# Interface edits in a nanobody against a helix-turn-helix domain protein

The target is a helix-turn-helix domain protein from Clostridium magnum.

Target sequence: MKNIRYIDKYKRESYSIGEIAKYFGVSITTINNWLKEGRFLGVPGRAKNKTRISENAVWISSTGERFCIKDLIAEAVENEKKRAASSKNEEKNALMEVLSYYEEKYGDTYEKIKNKVSKTSEELRDLSEWRYILERVKSELI

Starting nanobody sequence: QVQLVESGGGLVQVGGSLRLSCVVSGSISGVYTMGWYRQAPGKRREMVADINPGDETNYAGSVKGRFTISRDNAKKTSYLQMNNVKPEDTGVYYCRLSGYLEYWGQGTQVTVSS

Structure prediction before any mutation:
């Protein structure tokens, strides 16, 4: 997935009916009905082909609240970033728990245990996973 | 971070009533669809009701006339009023918020006893 393509999607002057439907979590039919009801301020012309909604258009809720399309898209971008960061933190915590498990099991750091002269098959399997997790933490979190 | 917290689940007798609440926390405008889904043991999660940003509602056929969904945008809260409950209404009820992104709550158990 390309970051440039994702960012370009959010930096446009106007949007199709289908794109707006996705931001609102509704059907295209619902957006079209709201257009007919006058819920979108600043929307030019009613030609069905090429109907586009300006980023500066304003949607009006049933209670009269006003929402600028540009602000809604900025919010969606920010929430996507926050969700991605939260998922990364959850992965970090899981990796750190595995590291804690091995340090408690062996009572020392990976560096010291890997240099032990004689190792069982279990110790060798554990060291392989322990090393992999350390490398994951290094590459993803630092 | 947007999060959903359900409350109001529990034990209810057949024919009784129960009101579920879902509070949205975090920085998000009121432009999203709120929904309630449920899952009984061994079954797929199914839609129960939703309410879109324009306050238009949809209901599963099995709950029409018995359940009512509503929302309070000032409190960022959705409500599911469950009336005349039946044993088949038993399950875990999940709040869903959908717009460009989709969010789910952790669920609240509803158990209908005879």
């Amino acid at each position: 997935m390309k970051n440039i393509r994702y960012i370009d999607k959010y930096k446009r002057e106007s949007y199709s009916i289908g794109e707006i439907a996705k931001y609102f979590g509704v059907s295209i039919t619902t957006i079209n009905n709201w257009l007919k009801e006058g819920r979108f301020l600043g929307v030019p012309g009613r030609a069905k082909n090429k109907t586009r909604i300006s980023e500066n258009a304003v949607w009006i809720s049933s209670t009269g609240e006003r929402f600028c399309i540009k602000d809604l898209i900025a919010e969606a971008v920010e929430n996507e970033k926050k969700r991605a960061a939260s998922s990364k933190n959850e992965e970090k915590n899981a990796l750190m728990e595995v590291l804690s498990y091995y340090e408690e099991k062996y009572g020392d750091t990976y560096e010291k245990i890997k240099n032990k002269v004689s190792k069982t098959s279990e110790e060798l399997r554990d060291l392989s996973e322990w090393r992999y997790i350390l490398e994951r933490v290094k590459s993803e979190l630092i | 971070q947007v999060q959903l917290v359900e409350s109001g689940g529990g034990l209810v007798q057949v024919g009784g009533s129960l009101r579920l609440s879902c509070v949205v926390s975090g920085s998000i405008s009121g432009v999203y669809t709120m929904g309630w889904y449920r899952q009984a043991p061994g079954k797929r999660r199914e839609m129960v009701a939703d309410i879109n940003p324009g306050d238009e509602t949809n209901y599963a056929g099995s709950v029409k006339g018995r359940f009512t969904i509503s929302r309070d945008n000032a409190k960022k809260t959705s409500y599911l009023q469950m009336n005349n409950v039946k044993p088949e209404d038993t399950g875990v009820y999940y709040c869903r918020l959908s717009g460009y992104l989709e969010y789910w709550g952790q669920g609240t158990q509803v158990t209908v006893s005879s």

All structures and outcomes are computed rather than measured, with each effect judged by comparing predicted interfaces.

## The CDR loops around target Phe24 and Arg83

Trial 1 applies V31W/N52G to the binder (numbered sequentially). Val31 sits among the target's Phe24, Trp59, Phe67 and Leu72, and Asn52 rests on target Val26. The variant ranks far worse than the start and has no reliable binding pose. Tryptophan may overfill the hydrophobic site, or glycine may loosen CDR2.

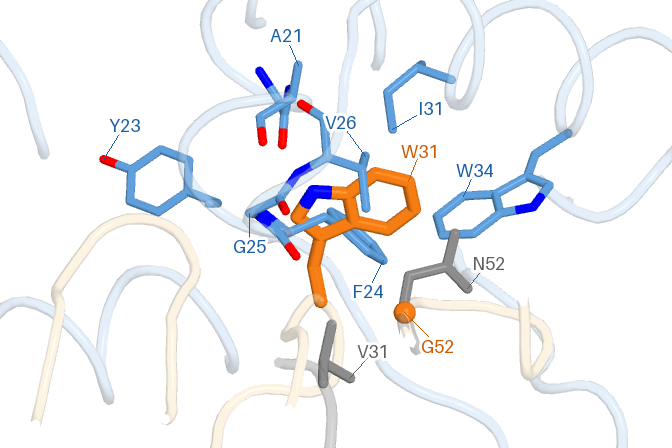
V31W/N52G overlaid on the earlier pose near target Phe24 and Val26, with old side chains gray, new ones orange and target residues blue. In every panel, a dashed line is a polar contact in that particular model; some don't hold up in repeat predictions, and the text doesn't count them.

Trial 2, S27D/Y32P, alters CDR1, where Ser27 grazes target Glu75, Asn79 and Lys82, and Tyr32 brushes target Phe24. The pair is predicted to be very harmful, and the binder's placement becomes uncertain. Proline could distort the loop, while aspartate could repel Glu75.

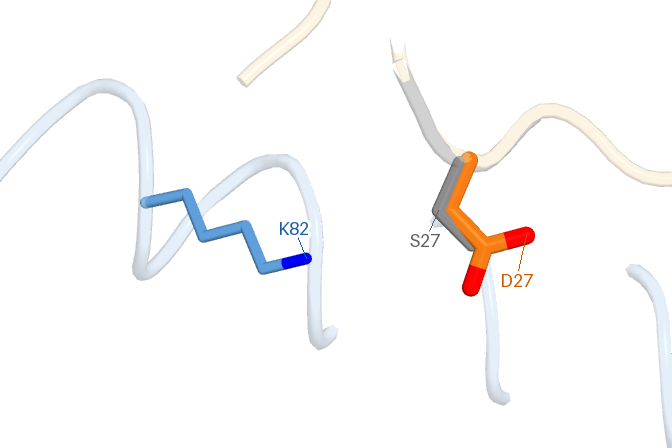
S27D overlaid on the earlier pose beside target Lys82.

In trial 3, D55S/Y103G replaces an aspartate hydrogen-bonded to target Ser62 and a tyrosine lying against target Arg83. It ranks worse, with no dependable pose. Serine has a shorter reach, and glycine leaves nothing to cover the arginine, so either could contribute.

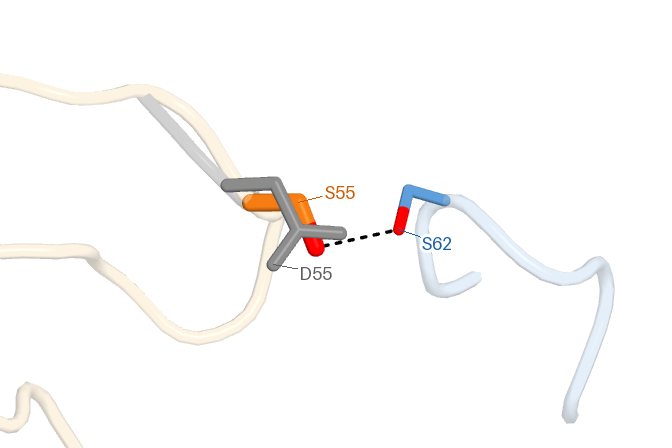
D55S beside target Ser62.

Trial 4 makes Y32F/L101V. Tyr32 lightly contacts target Phe24, while Leu101 in CDR3 lies along the target helix carrying Asn79, Glu80 and Arg83. The result ranks worse. Phe32 keeps the light contact, but Val101 reaches only Glu80 and Arg83. Reduced packing may be responsible, although the lost tyrosine hydroxyl cannot be excluded.

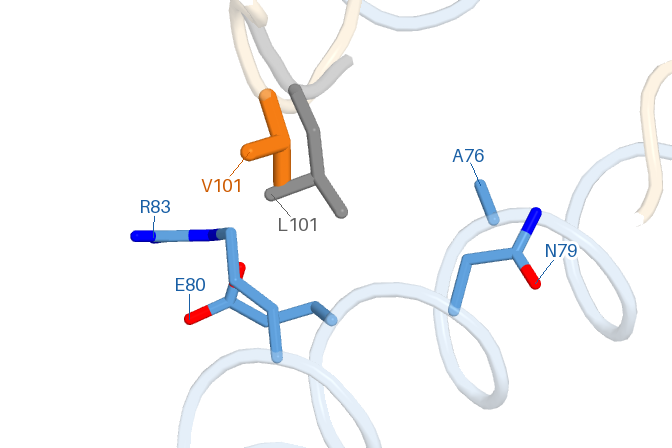
L101V with target Asn79, Glu80 and Arg83.

## CDR1, CDR2 and binder position 100

S29R/Y100Q is trial 5. Ser29 hydrogen-bonds to target Glu75. Tyr100 packs against target Tyr10, Tyr23 and Ala76, hydrogen-bonds to Tyr10, and pairs its backbone with that of target Lys22. The variant ranks far worse and cannot be placed with confidence. Glutamine lacks the broad aromatic surface, and arginine may be too long to replace serine despite a charge complementary to Glu75.

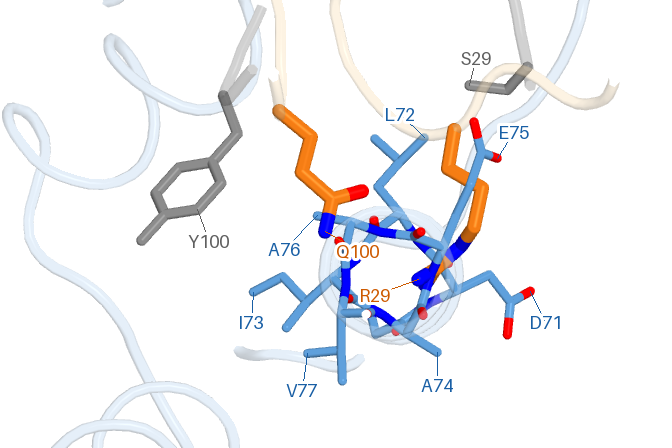
S29R/Y100Q overlaid on the earlier pose near target Leu72, Glu75 and Ala76.

Trial 6, V31I/L101N, changes the valine in the target's Phe24 patch and the leucine against target Asn79, Glu80 and Arg83. These edits are predicted to be harmful, and the new contacts are unresolved. The patch may have little room for an extra carbon, or asparagine may fit the helix poorly.

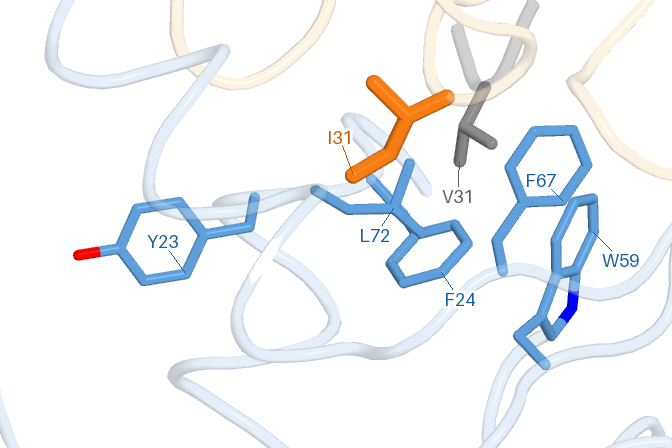
V31I among target Phe24, Trp59, Phe67 and Leu72.

Trial 7 introduces S29N/G54Y. Ser29 bonds to target Glu75, and Gly54 just reaches target Trp34, Arg39, Trp59 and Ser62. The design ranks far worse, without a trustworthy pose. A ring in place of glycine could crowd those neighbors, and asparagine could upset the hydrogen-bond geometry.

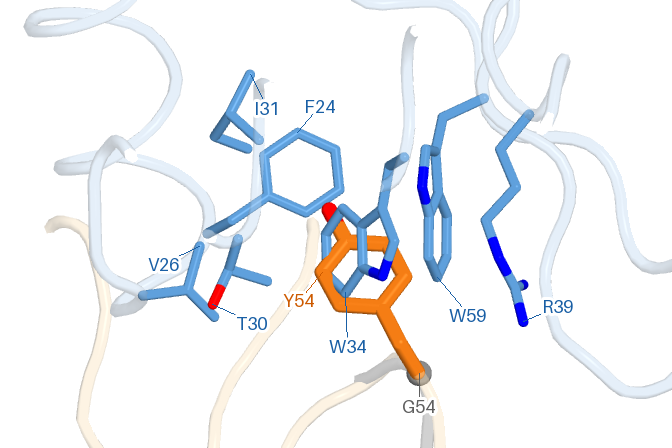
G54Y overlaid on the earlier pose near target Trp34, Arg39 and Trp59.

In trial 8, Y32D/Y100W replaces one tyrosine at the edge of target Phe24 and another set against target Tyr10, Tyr23 and Ala76. The combination is predicted to be strongly harmful, leaving the binding mode unclear. A charge beside Phe24 may be costly, and tryptophan may not fit where tyrosine does.

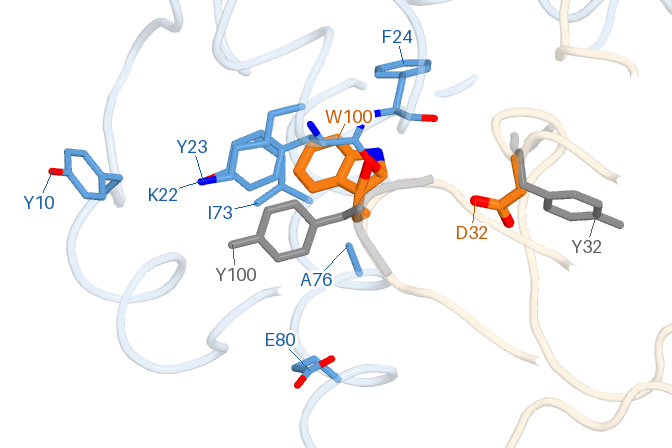
Y32D/Y100W with target Tyr10, Tyr23, Phe24 and Ala76.

Trial 9, N52S/P53Y, edits CDR2, where Asn52 contacts target Val26 and Pro53 nestles against target Phe24, Trp34 and Trp59. It ranks far worse, and no convincing pose emerges. Proline plausibly supplies both a compact nonpolar surface and a constrained turn, though the serine's share is unknown.

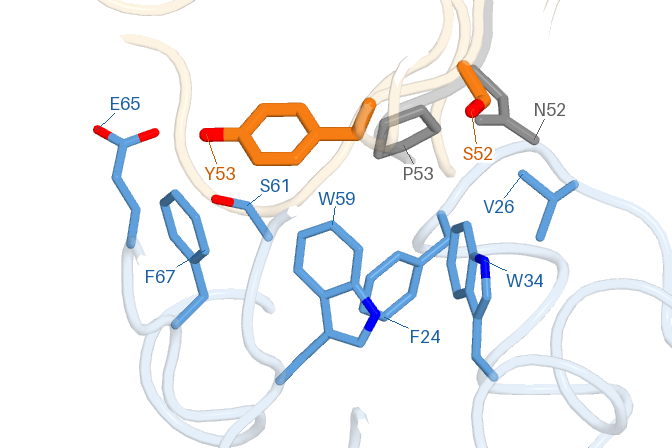
N52S/P53Y overlaid on the earlier pose near target Val26, Trp34 and Trp59.

Trial 10 makes I28P/D55Q. Ile28 skims target Glu75 and Asn79, and Asp55 bonds to target Ser62. This variant ranks far worse, with uncertain contacts. Proline may bend CDR1 unfavorably, or the longer, neutral glutamine may miss Ser62.

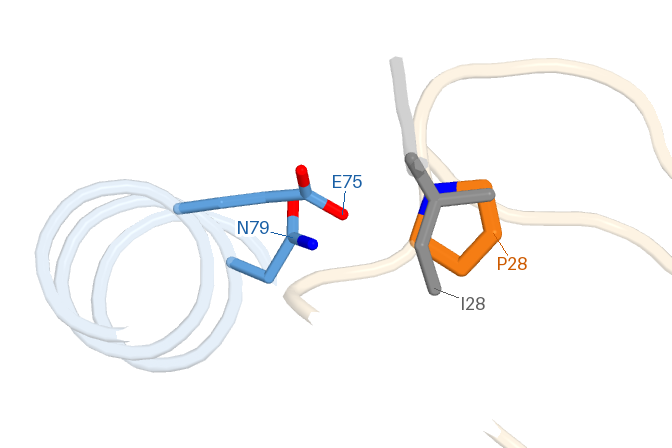
I28P overlaid on the earlier pose beside target Glu75 and Asn79.

P53H/Y100R, trial 11, replaces the proline against target Phe24, Trp34 and Trp59 and the tyrosine against target Tyr10, Tyr23 and Ala76. It is predicted to be very harmful, and the binder has no well-defined position. Both edits bring more polar groups to largely aromatic surfaces, a possible mismatch.

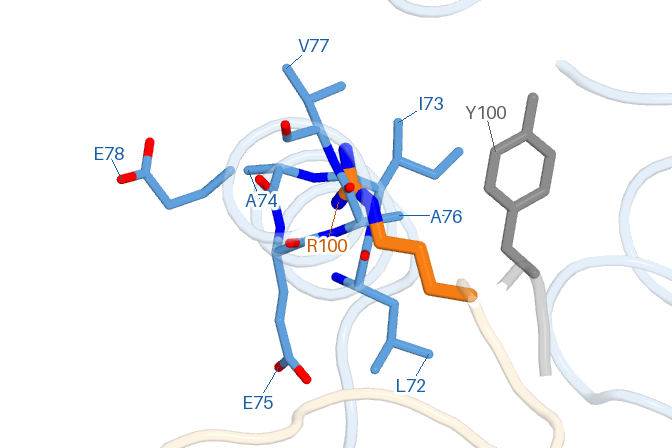
Y100R overlaid on the earlier pose near target Leu72, Glu75 and Ala76.

Trial 12, G54Y/Y100F, enlarges the glycine near target Trp34 and Trp59 and removes the hydroxyl from the tyrosine bonded to target Tyr10. The pair ranks far worse and yields no reliable complex. G54Y also appears in trial 7, making crowding a reasonable suspect, but the hydroxyl's value is not isolated.

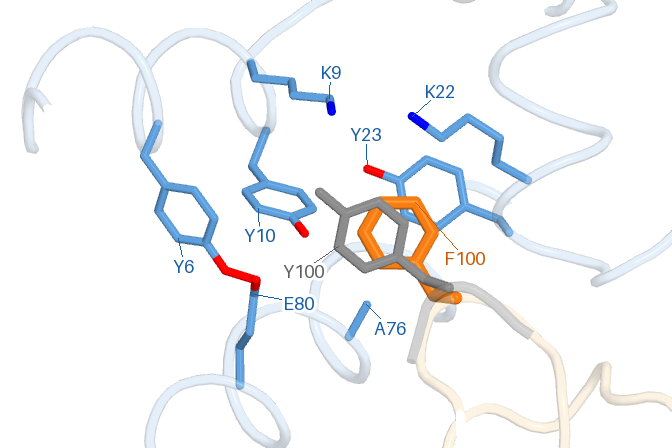
Y100F overlaid on the earlier pose near target Tyr10, Tyr23 and Ala76.

## The target's Glu80 helix and Ser62 loop

Trial 13 applies L101F/Y103W to the starting sequence, still the best design so far. Leu101 contacts target Asn79, Glu80 and Arg83, and Tyr103 leans on that same arginine. The variant ranks far worse, and its pose is doubtful. Two enlarged side chains may be more than the helix surface accommodates.

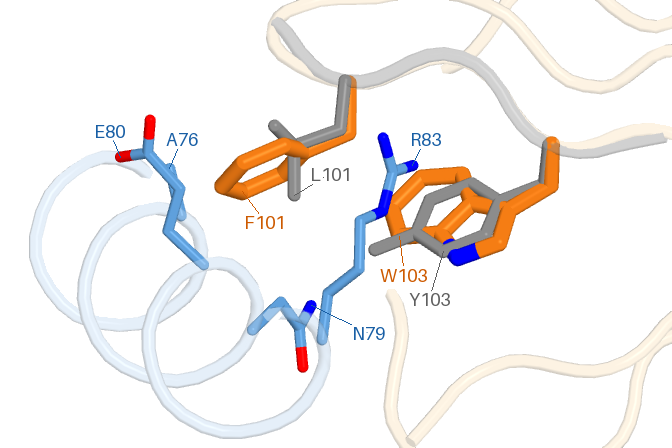
L101F/Y103W overlaid on the earlier pose beside target Asn79, Glu80 and Arg83.

In trial 14, N52G/D55Y removes the side chain touching target Val26 and replaces the one bonded to target Ser62. The edits are predicted to be highly harmful, with no contacts that can be trusted. Added CDR2 flexibility or bulk beside Ser62 could account for this.

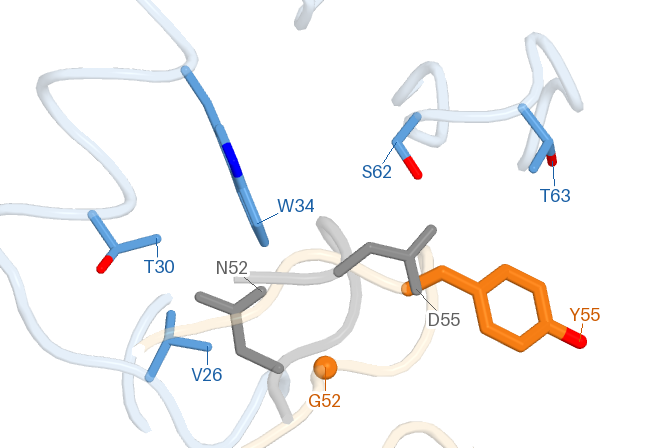
N52G/D55Y with target Val26, Trp34 and Ser62.

Trial 15, L101S/Y103W, changes the leucine along target Asn79, Glu80 and Arg83 and the tyrosine on Arg83. It ranks far better and becomes the best design so far, so both edits carry forward. Ser101 hydrogen-bonds to Glu80, Trp103 covers Asn79 and Arg83, and binder Tyr100 gains packing against Glu80. The binder also loses the Asn52 contact with target Val26 and the hydrogen bonds linking its Thr33 and Glu102 to target Gly25 and Arg83, respectively.

This variant differs from trial 13 only at position 101, so serine is clearly favored over phenylalanine alongside Trp103. A small hydroxyl side chain probably suits the glutamate while leaving room for tryptophan. How the gain over the start divides between the two edits remains unknown.

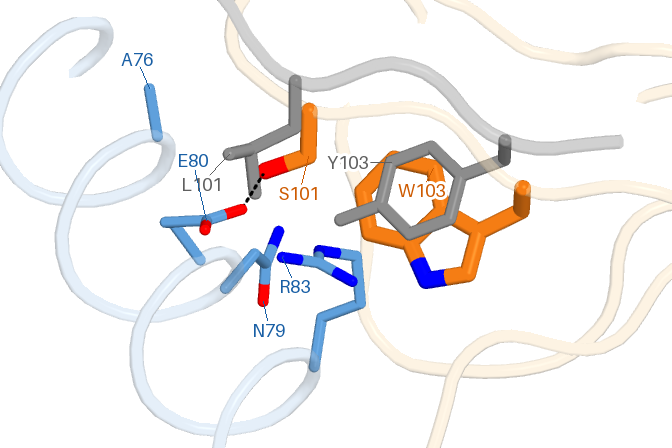
L101S/Y103W with target Asn79, Glu80 and Arg83.

Trial 16 makes D55S/S101F in this new background, where Asp55 bonds to and packs against target Ser62, and Ser101 bonds to target Glu80. The result ranks far worse and lacks a dependable pose. Phenylalanine cannot supply serine's hydrogen bond and may crowd the helix, consistent with trial 13, although D55S could also contribute.

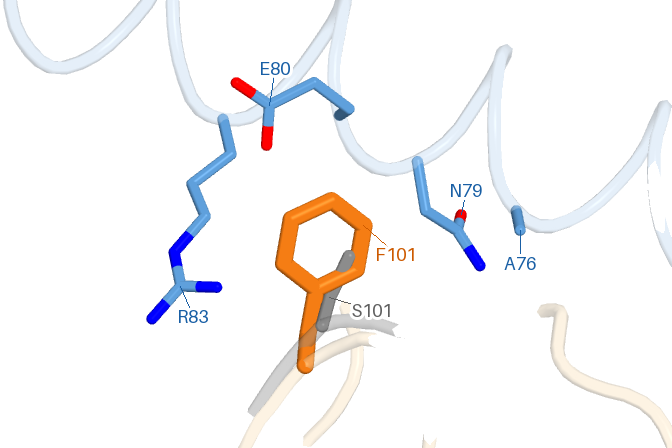
S101F with target Asn79, Glu80 and Arg83.

## CDR1 and CDR3 near target Gly25 and Asn79

In trial 17, T33S/S98K replaces a threonine that grazes target Gly25 and Val26 and a serine with no consistent target contact. The pair is predicted to be helpful, and both edits join the best design so far. Ser33 keeps the same light contacts, and Lys98 just reaches target Phe24 and Gly25. Elsewhere, binder Gln1 gains packing and a hydrogen bond with target Ser86, and binder Pro53 meets target Val26. The edited residues' own contacts do not explain the gain, which may reflect a small shift in how the binder sits.

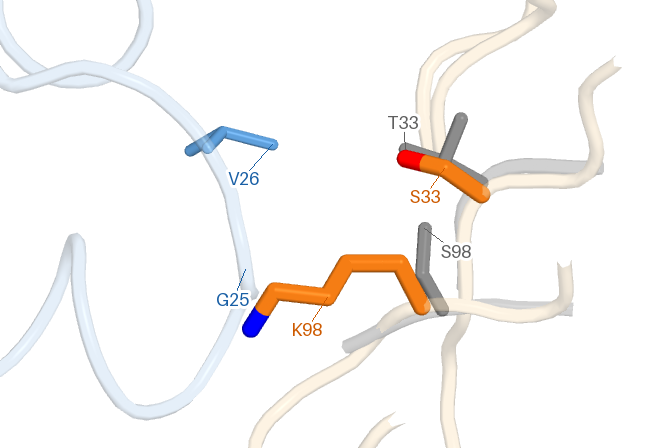
T33S/S98K beside target Gly25 and Val26.

Trial 18 introduces I28V/S101G. Ile28 brushes target Asn79, while Ser101 hydrogen-bonds to both the side chain and backbone of target Glu80. The variant ranks worse and is not kept. Gly101 hardly contacts Glu80, and Val28 only skims target Glu75 and Asn79. Binder Ser27 gains a backbone bond to Asn79, and binder Ser29 switches its bonding from Asn79 to Glu75. The binder also loses Gln1 packing against target Ser86 and the Glu56 hydrogen bond to target Trp34. Removal of the serine hydroxyl is a likely cause, suggesting that small size alone is insufficient at position 101, though I28V is not separated from it.

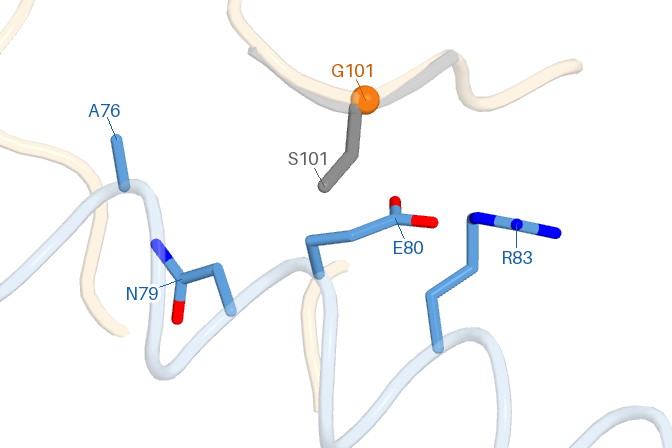
S101G with target Asn79, Glu80 and Arg83.

## The interface as a whole

The overall best design comes from trial 17. It carries T33S/S98K/L101S/Y103W, ranks far better than the start and has a confidently predicted interface.

Final sequence: QVQLVESGGGLVQVGGSLRLSCVVSGSISGVYSMGWYRQAPGKRREMVADINPGDETNYAGSVKGRFTISRDNAKKTSYLQMNNVKPEDTGVYYCRLKGYSEWWGQGTQVTVSS

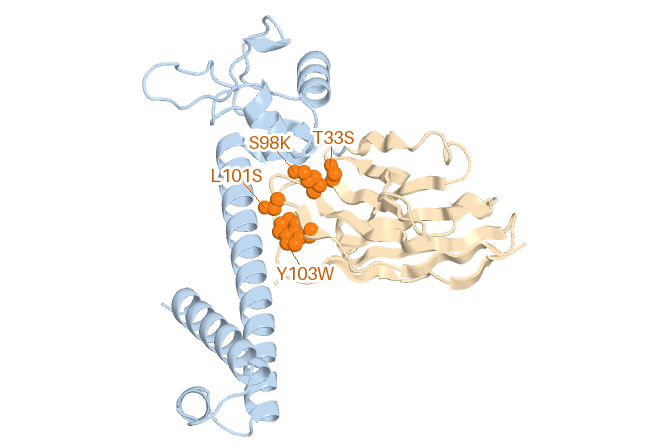
The final complex, with the target pale blue, the binder pale orange and side chains that differ from the start as orange spheres.

The predictions favor compact nonpolar residues on the target's hydrophobic surface: binder Val31 against Phe24, Phe67 and Leu72, and binder Pro53 against Val26, Trp34 and Trp59. They also favor keeping binder Asp55 as a hydrogen-bond partner for target Ser62, and binder Tyr100 as an aromatic bridge across target Lys22, Tyr23, Ala76 and Glu80. Along the helix, the preferred combination is a small hydrogen-bond donor, Ser101, facing target Glu80 and a broad ring, Trp103, against target Arg83. Binder Ser33 and Lys98 are favored as a pair despite little direct contact.

The clearest thing to avoid is phenylalanine at binder position 101 alongside Trp103. The predictions also disfavor variants with added bulk at 31, 53 or 54, proline at 28 or 32, or replacements for Asn52, Asp55 or Tyr100, although each of these cautions rests on paired edits.